# Design review: a minibinder against a Prevotellaceae DUF2200 protein

The binder covers a largely helical surface of a DUF2200 domain-containing protein from Prevotellaceae.

Target sequence: MNVFEMKFAKVFPMLIAKAERKGRTREEVYELTEWLTGYSSDELDHLLNSDTTYGEFFDRAPRMNPARMNVKGRICGVRIEEIEDPKMRDMRVLDKLVDELAKGKPVEKILNL

Starting minibinder, 70 residues: SSNMTPEEREQLRKELIEFMAELKQMIPEDKKKLKKAKGKERRRVRSKLLFPIDLLRDVLDVFHDKFVNQ

Modelled complex:
């Protein structure tokens, strides 16, 4: 079994919890995720009540934001820009966005708005 | 933030325990290498094993906050 076979409904709440443990909000995690994937908040809520896998979540994204290619730097010691597999890179982009949020960066700065 | 009933809380506890067990089965022998990595070598070891290990840490943190830490 690989990471993309795990359920979105199991993985995504852990990302939310990572942010919430640092005083950020569920809504901020949704904002980052919506920016990345094109899903709406209602669609994310629906996915959380489904058997959709984490891989299907990325495969079915309405529109992966082209600006995500500007997300650089390390997450857990891995440079995002050096990841060759596009789906693995997209997963790690989401990890990076949430990590920056948990470290106190405002959403508009994370997304360069 | 939502309020959980006692039944929902117990279900979450069971689900987190099961999820931790699943993640531990996915983590390969290289967990030992990550623990033993010193200085500059740890980056190279992490490239292929990161997500299950990172996710397990997150799950453990949630479990401890909700069911262990008072």
């Amino acid at each position: 079994m690989n990471v993309f076979e795990m359920k979105f409904a199991k993985v995504f709440p852990m990302l939310i919890a990572k942010a919430e443990r640092k005083g950020r909000t569920r809504e901020e995690v949704y904002e980052l995720t919506e920016w990345l994937t094109g899903y709406s908040s209602d669609e994310l809520d629906h996915l959380l009540n489904s058997d959709t896998t984490y891989g299907e979540f990325f495969d079915r994204a309405p529109r992966m934001n082209p600006a995500r290619m500007n997300v650089k730097g390390r997450i857990c010691g891995v440079r995002i820009e050096e990841i060759e597999d596009p789906k693995m890179r997209d997963m790690r982009v989401l990890d990076k966005l949430v990590d920056e949020l948990a470290k106190g960066k405002p959403v508009e700065k994370i997304l360069n708005l | 933030s939502s309020n959980m009933t006692p039944e929902e809380r117990e279900q979450l506890r069971k689900e987190l325990i099961e999820f931790m067990a699943e993640l531990k089965q996915m983590i390969p022998e290289d967990k030992k290498k990550l623990k033993k990595a010193k200085g500059k070598e740890r980056r190279r070891v992490r490239s292929k094993l990161l997500f299950p290990i990172d996710l397990l840490r997150d799950v453990l943190d949630v479990f401890h906050d909700k069911f262990v830490n008072q």

The target's Val3, Met6, Val11 and Met14 form a nonpolar stretch, accompanied by the positive charges of Lys10 and Arg21. A later part of the target chain adds the loop residues Cys76 and Val78 and the helical residues Met91, Arg92 and Asp95.

The starting binder meets this surface with two helices. Helix 1 lies along the target's N-terminal region, while helix 2 reaches both parts of the site. All structures and outcomes here are computed, and no binding has been measured. Each candidate is made from the parent, the best design up to that point, and compared with it.

## 1. F19Y+L50V

Variant F19Y+L50V, modelled against the target, shows a large loss in affinity. In the parent, Phe19 on helix 1 rests against target Met6, Lys10 and Val11, and Leu50 on helix 2 meets target Cys76 and Val78. The candidate cannot be placed reliably, so its contacts are unknown. An added hydroxyl may suit the nonpolar stretch poorly, or valine may fall short of the loop, but the effects cannot be separated. Neither substitution is kept.

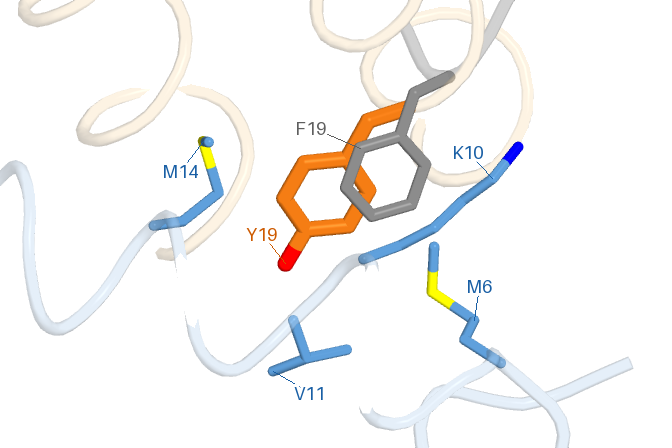
F19Y, with the old side chain in gray, the new one in orange, and target Met6, Lys10, Val11 and Met14 in blue. In every panel, a dashed line is a polar contact in that particular model; only those that persist from model to model count as bonds in the text.

## 2. F51E

The predicted binding outlook for F51E is negative. Phe51 on binder helix 2 sits among target Val3, Met91, Arg92 and Asp95, and with glutamate no dependable arrangement of the complex emerges. Although an acid could pair with Arg92, it gives up the ring's nonpolar surface and may be repelled by Asp95. The parent stands.

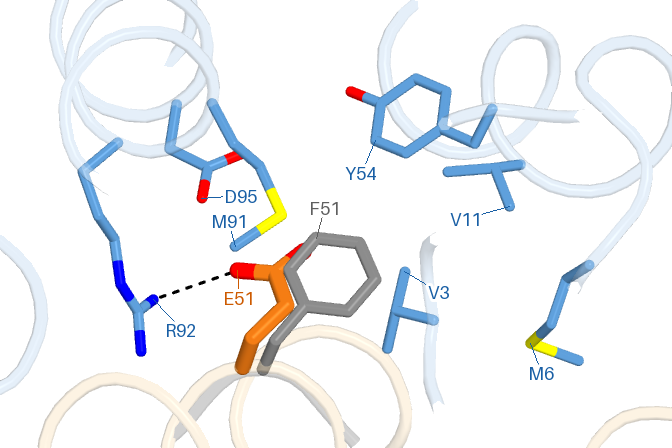
F51E among target Val3, Met6, Val11, Tyr54, Met91, Arg92 and Asp95.

## 3. F19V+F51W

Under F19V+F51W, predicted binding to the target is better. Binder Trp51 retains contact with target Val3, Met91 and Arg92, extends to Met6 and Val11, and hydrogen-bonds to Asp95, as an indole can and a phenyl ring cannot. The smaller binder Val19 leaves those same Met6 and Val11 residues and lies against target Lys10 and Met14.

Elsewhere, binder Glu18 gains a salt bridge to target Lys10, and binder Glu22 and Asp58 reach target Met6 and Lys18, respectively. Binder Leu55 loosens from target Val11 and Met14, and binder Asp61 loses its salt bridge to target Arg21. The substitutions may be complementary, with valine vacating space that tryptophan fills. Both pass into the new parent.

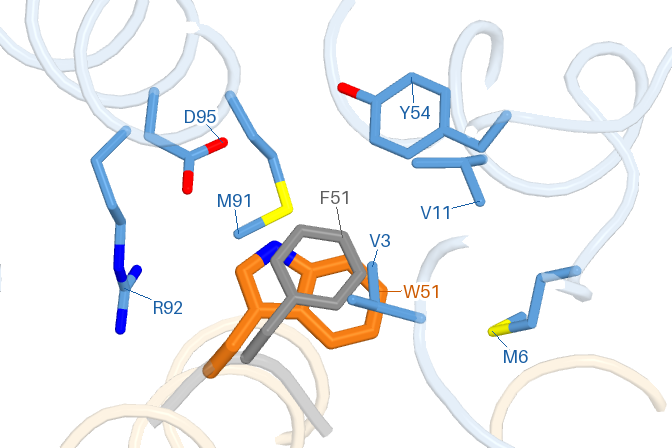
F51W with target Val3, Met6, Val11, Tyr54, Met91, Arg92 and Asp95.

## 4. D58A

Introducing D58A into the binder lowers its predicted affinity. Asp58 on helix 2 forms a salt bridge with target Lys18. Alanine still touches that lysine but cannot pair with its charge, and binder Val62 also loses contact with target Arg21. The missing charge pair is the likeliest cause, and Asp58 stays.

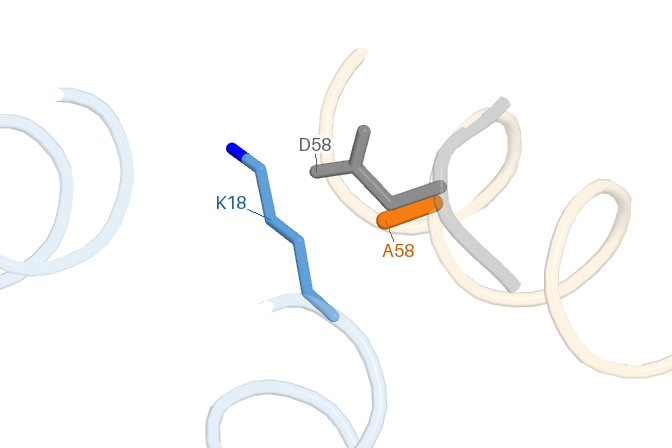
D58A beside target Lys18.

## 5. V19F

The predicted effect of V19F is that binding gets weaker. The restored ring adds target Met6 and Val11 to the contacts valine makes, and binder Leu55 and Val62 regain nonpolar contacts. However, two salt bridges disappear: binder Glu18 to target Lys10, and binder Asp58 to target Lys18.

This reversal isolates a benefit of valine when Trp51 is present. Two large rings may compete for the same surface and shift the helices away from their charged partners. Val19 is retained.

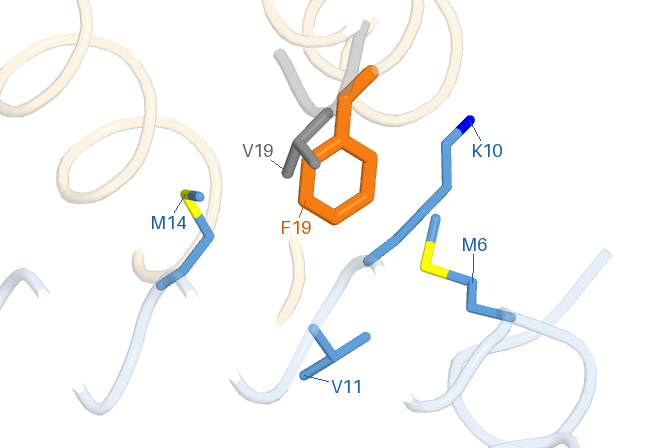
V19F with target Met6, Lys10, Val11 and Met14.

## 6. L50I+V62I

Variant L50I+V62I is computed to suffer a large loss in affinity. On helix 2, Ile50 settles against target Cys76 and Val78, which leucine only grazes in the parent. Binder Ile62 keeps valine's contact with target Ala17 but exchanges Arg21 for Met14. Meanwhile, binder Val19, Glu22 and Asp61 lose their packing against target Met14, Met6 and Arg21, respectively. Closer local contact may come at the expense of the overall fit, though either substitution could be responsible. Both are dropped.

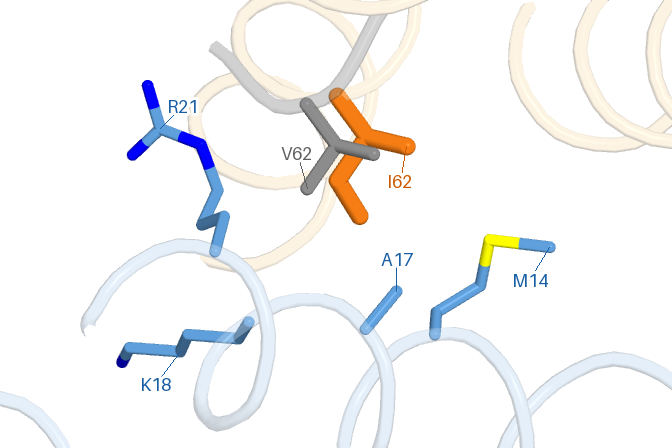
V62I near target Met14, Ala17, Lys18 and Arg21.

## 7. M26V

For M26V, the predicted binding outlook is negative. Met26 on binder helix 1 lies against target Met1, Asn2 and Met6. Valine keeps the first two but misses Met6, and binder Asp61 loses its packing against target Arg21. A short, branched side chain probably lacks the reach of flexible methionine. The parent is unchanged.

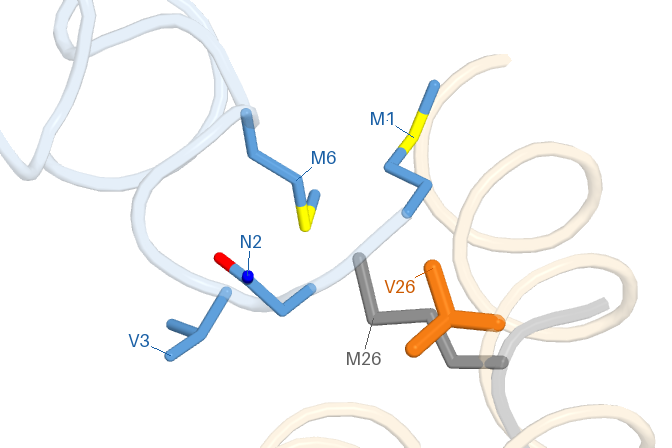
M26V beside target Met1, Asn2, Val3 and Met6.

## 8. K48H+D61N

Under K48H+D61N, binding is expected to be better. Both positions are on binder helix 2. His48 rests on target Met88 as lysine does, while Asn61 stays against target Arg21 without the backbone hydrogen bond seen for Asp61. These contacts do not explain the gain, and neither substitution can be credited alone. The candidate becomes the parent.

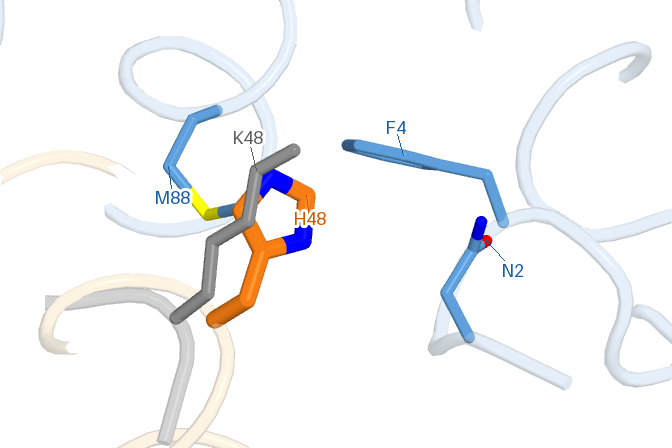
K48H with target Asn2, Phe4 and Met88.

## 9. D58A

Introducing D58A into this parent sharply lowers its modelled affinity. Once again, alanine remains in contact with target Lys18 but forfeits the salt bridge. No other contact changes this time, which strengthens the inference that the negative charge itself matters. Asp58 is kept.

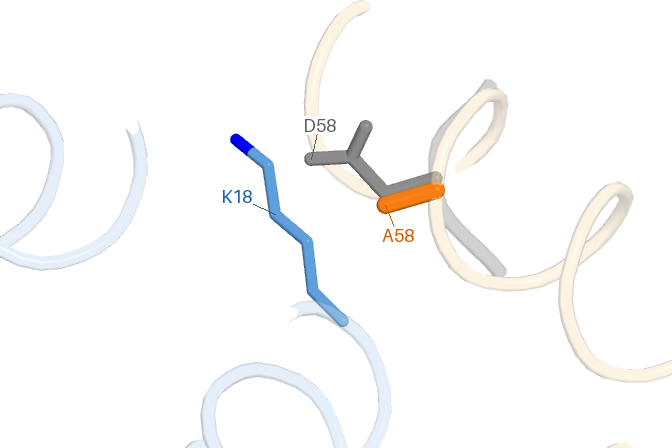
D58A next to target Lys18.

## 10. V19F

With V19F in this parent, binding is predicted to get much weaker. Phenylalanine touches target Met6 and Lys10, whereas valine touches Lys10 and Met14. Binder Leu55 and Val62 pick up target Met14, but helix 1 loses the salt bridge from Glu18 to target Lys10, along with the contacts of Glu22 with target Met6 and Met26 with target Met1. Both V19F candidates break that salt bridge, suggesting that the ring disturbs how helix 1 sits. Val19 remains.

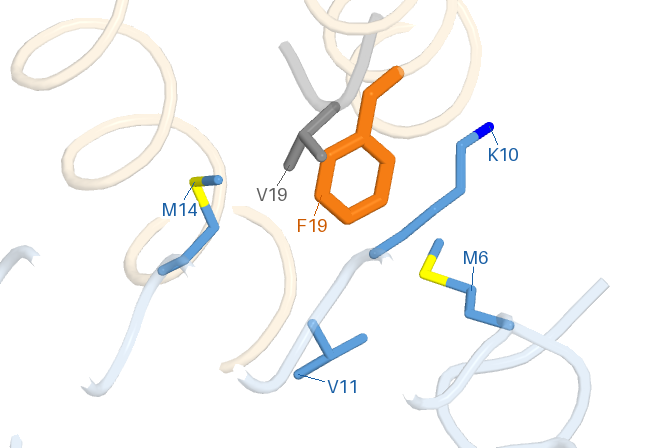
V19F alongside target Met6, Lys10, Val11 and Met14.

## 11. L55V

Variant L55V shows a large loss in predicted affinity. In the parent, Leu55 on helix 2 only brushes target Val11 and Met14. Valine makes firmer contact with Met14, but binder Leu16 loses its own contact with that residue. The cost may come from this rearrangement or from valine's lower tendency to form helices. Leu55 stays, despite its light contact with the target.

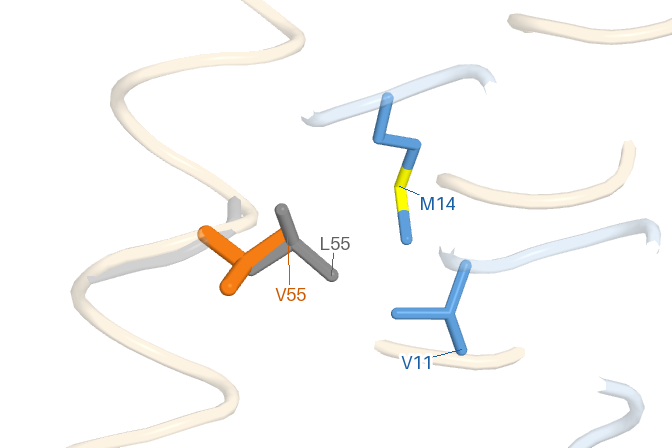
L55V near target Val11 and Met14.

## 12. E29A

The computed binding outlook for E29A is negative. Neither glutamate nor alanine at this helix 1 position holds a persistent contact with the target. The only change is that nearby binder Met26 loses target Met1, so the contacts leave the result largely unexplained. The parent keeps Glu29.

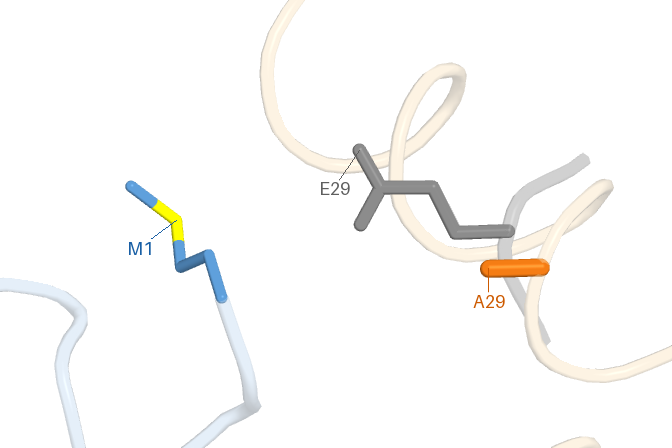
E29A shown with target Met1.

## 13. S47Q

Under S47Q, computed binding to the target is better. Ser47 on binder helix 2 skims target Met88 and Arg92. The longer glutamine also approaches target Val78, Glu82 and Ile83, although all of these contacts remain faint. Its reach or its greater preference for helices may help, but no firm new interaction accounts for the gain. Gln47 is carried into the new parent.

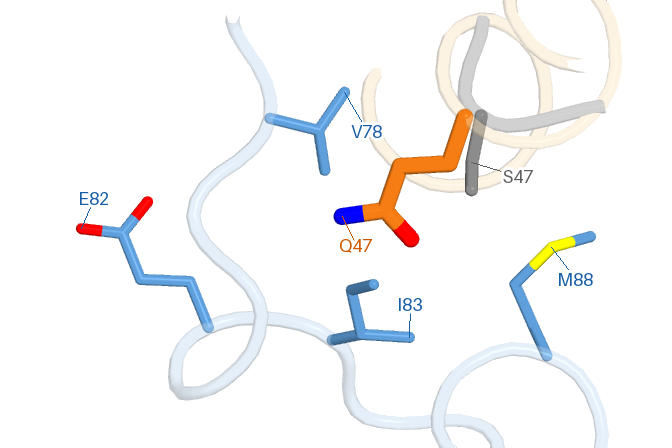
S47Q with target Val78, Glu82, Ile83 and Met88.

## 14. M26V

Introducing M26V into this parent lowers its expected affinity. Binder Met26 now lies against target Asn2, Val3 and Met6, whereas valine reaches only Met1. Binder Leu50 gains contact with target Val78, apparently without making up the difference. Both M26V candidates lose the contact with target Met6, which points to reach as methionine's advantage. Met26 is retained.

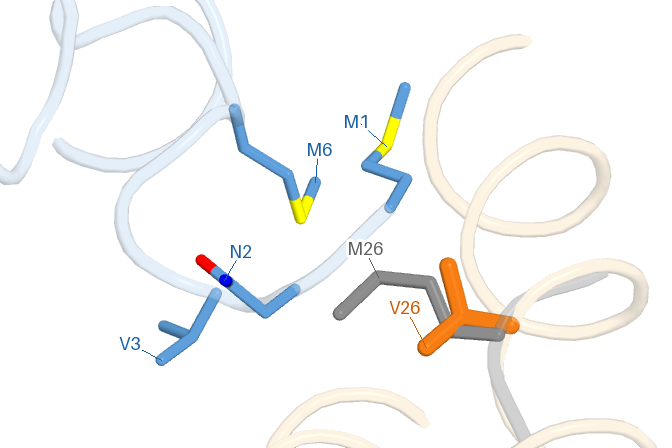
M26V with target Met1, Asn2, Val3 and Met6.

## 15. L23I

The expected effect of L23I is that binding gets far weaker. Leu23 on binder helix 1 sits against target Met6, and isoleucine makes only glancing contact there. The two side chains are the same size, so shape is the probable cause: branching next to the backbone may fit both Met6 and the helix less well. The substitution is not kept.

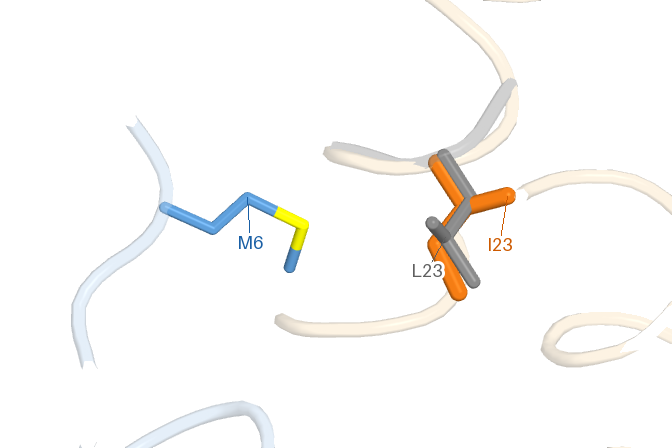
L23I beside target Met6.

## 16. S2N+E7A

Variant S2N+E7A, modelled against the target, shows essentially no change in affinity. Binder position 2 lies in the N-terminal loop and position 7 in helix 1. Neither has a lasting target contact before or after substitution, which is consistent with the neutral result. The parent stands.

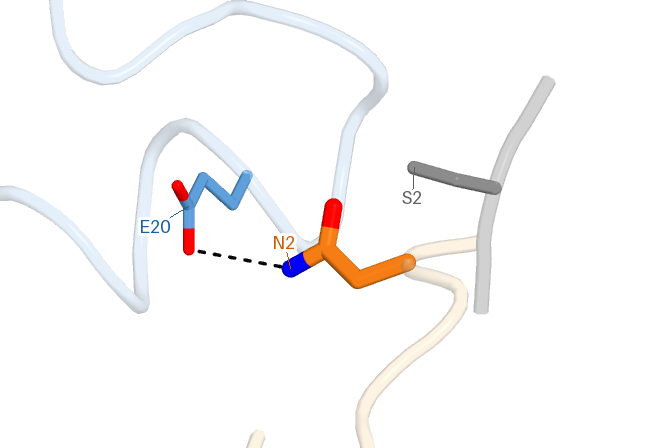
S2N, with the old binder superimposed on the new pose and target Glu20 drawn.

## The resulting design

The best design is candidate 13, which carries F19V+S47Q+K48H+F51W+D61N. It is predicted to bind far better than the starting design, and its interface is modelled with confidence.

Final sequence: SSNMTPEEREQLRKELIEVMAELKQMIPEDKKKLKKAKGKERRRVRQHLLWPIDLLRDVLNVFHDKFVNQ

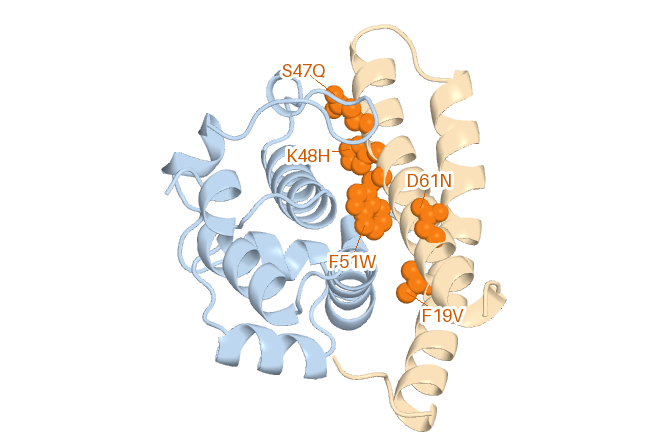
The whole final complex, with the target in pale blue, the binder in pale orange, and side chains that differ from the start as orange spheres.

## What this target wants from a binder

The predictions favor a nonpolar center with a large aromatic side chain at binder position 51 and a small aliphatic one at 19. Trp51 spans target Val3, Met6, Val11, Met91 and Arg92 and hydrogen-bonds to Asp95, although its advantage over phenylalanine is seen only together with Val19. Target Met6 is best served by binder Leu23 and the long, flexible Met26, while binder Leu16, Val19 and Val59 cover target Met14.

Around that center, the favored design sets acids against the target's positive charges. Binder Asp58, paired with target Lys18, has the most direct support. Binder Glu18 and Glu22 pair with target Lys10, binder Asp54 with target Arg92, and binder Asp65 with target Arg21, but these positions are untested by substitution. The predictions also favor binder Gln47, Glu29 and the combination of His48 with Asn61, for reasons the contacts leave open.

In the binder, the predictions argue against glutamate at 51, phenylalanine at 19 alongside Trp51, and removal of the charge at 58. They also disfavor the beta-branched replacements L23I, M26V and L55V, and the pairs F19Y+L50V and L50I+V62I. Extra nonpolar contact is best avoided where it displaces existing salt bridges or neighboring packing.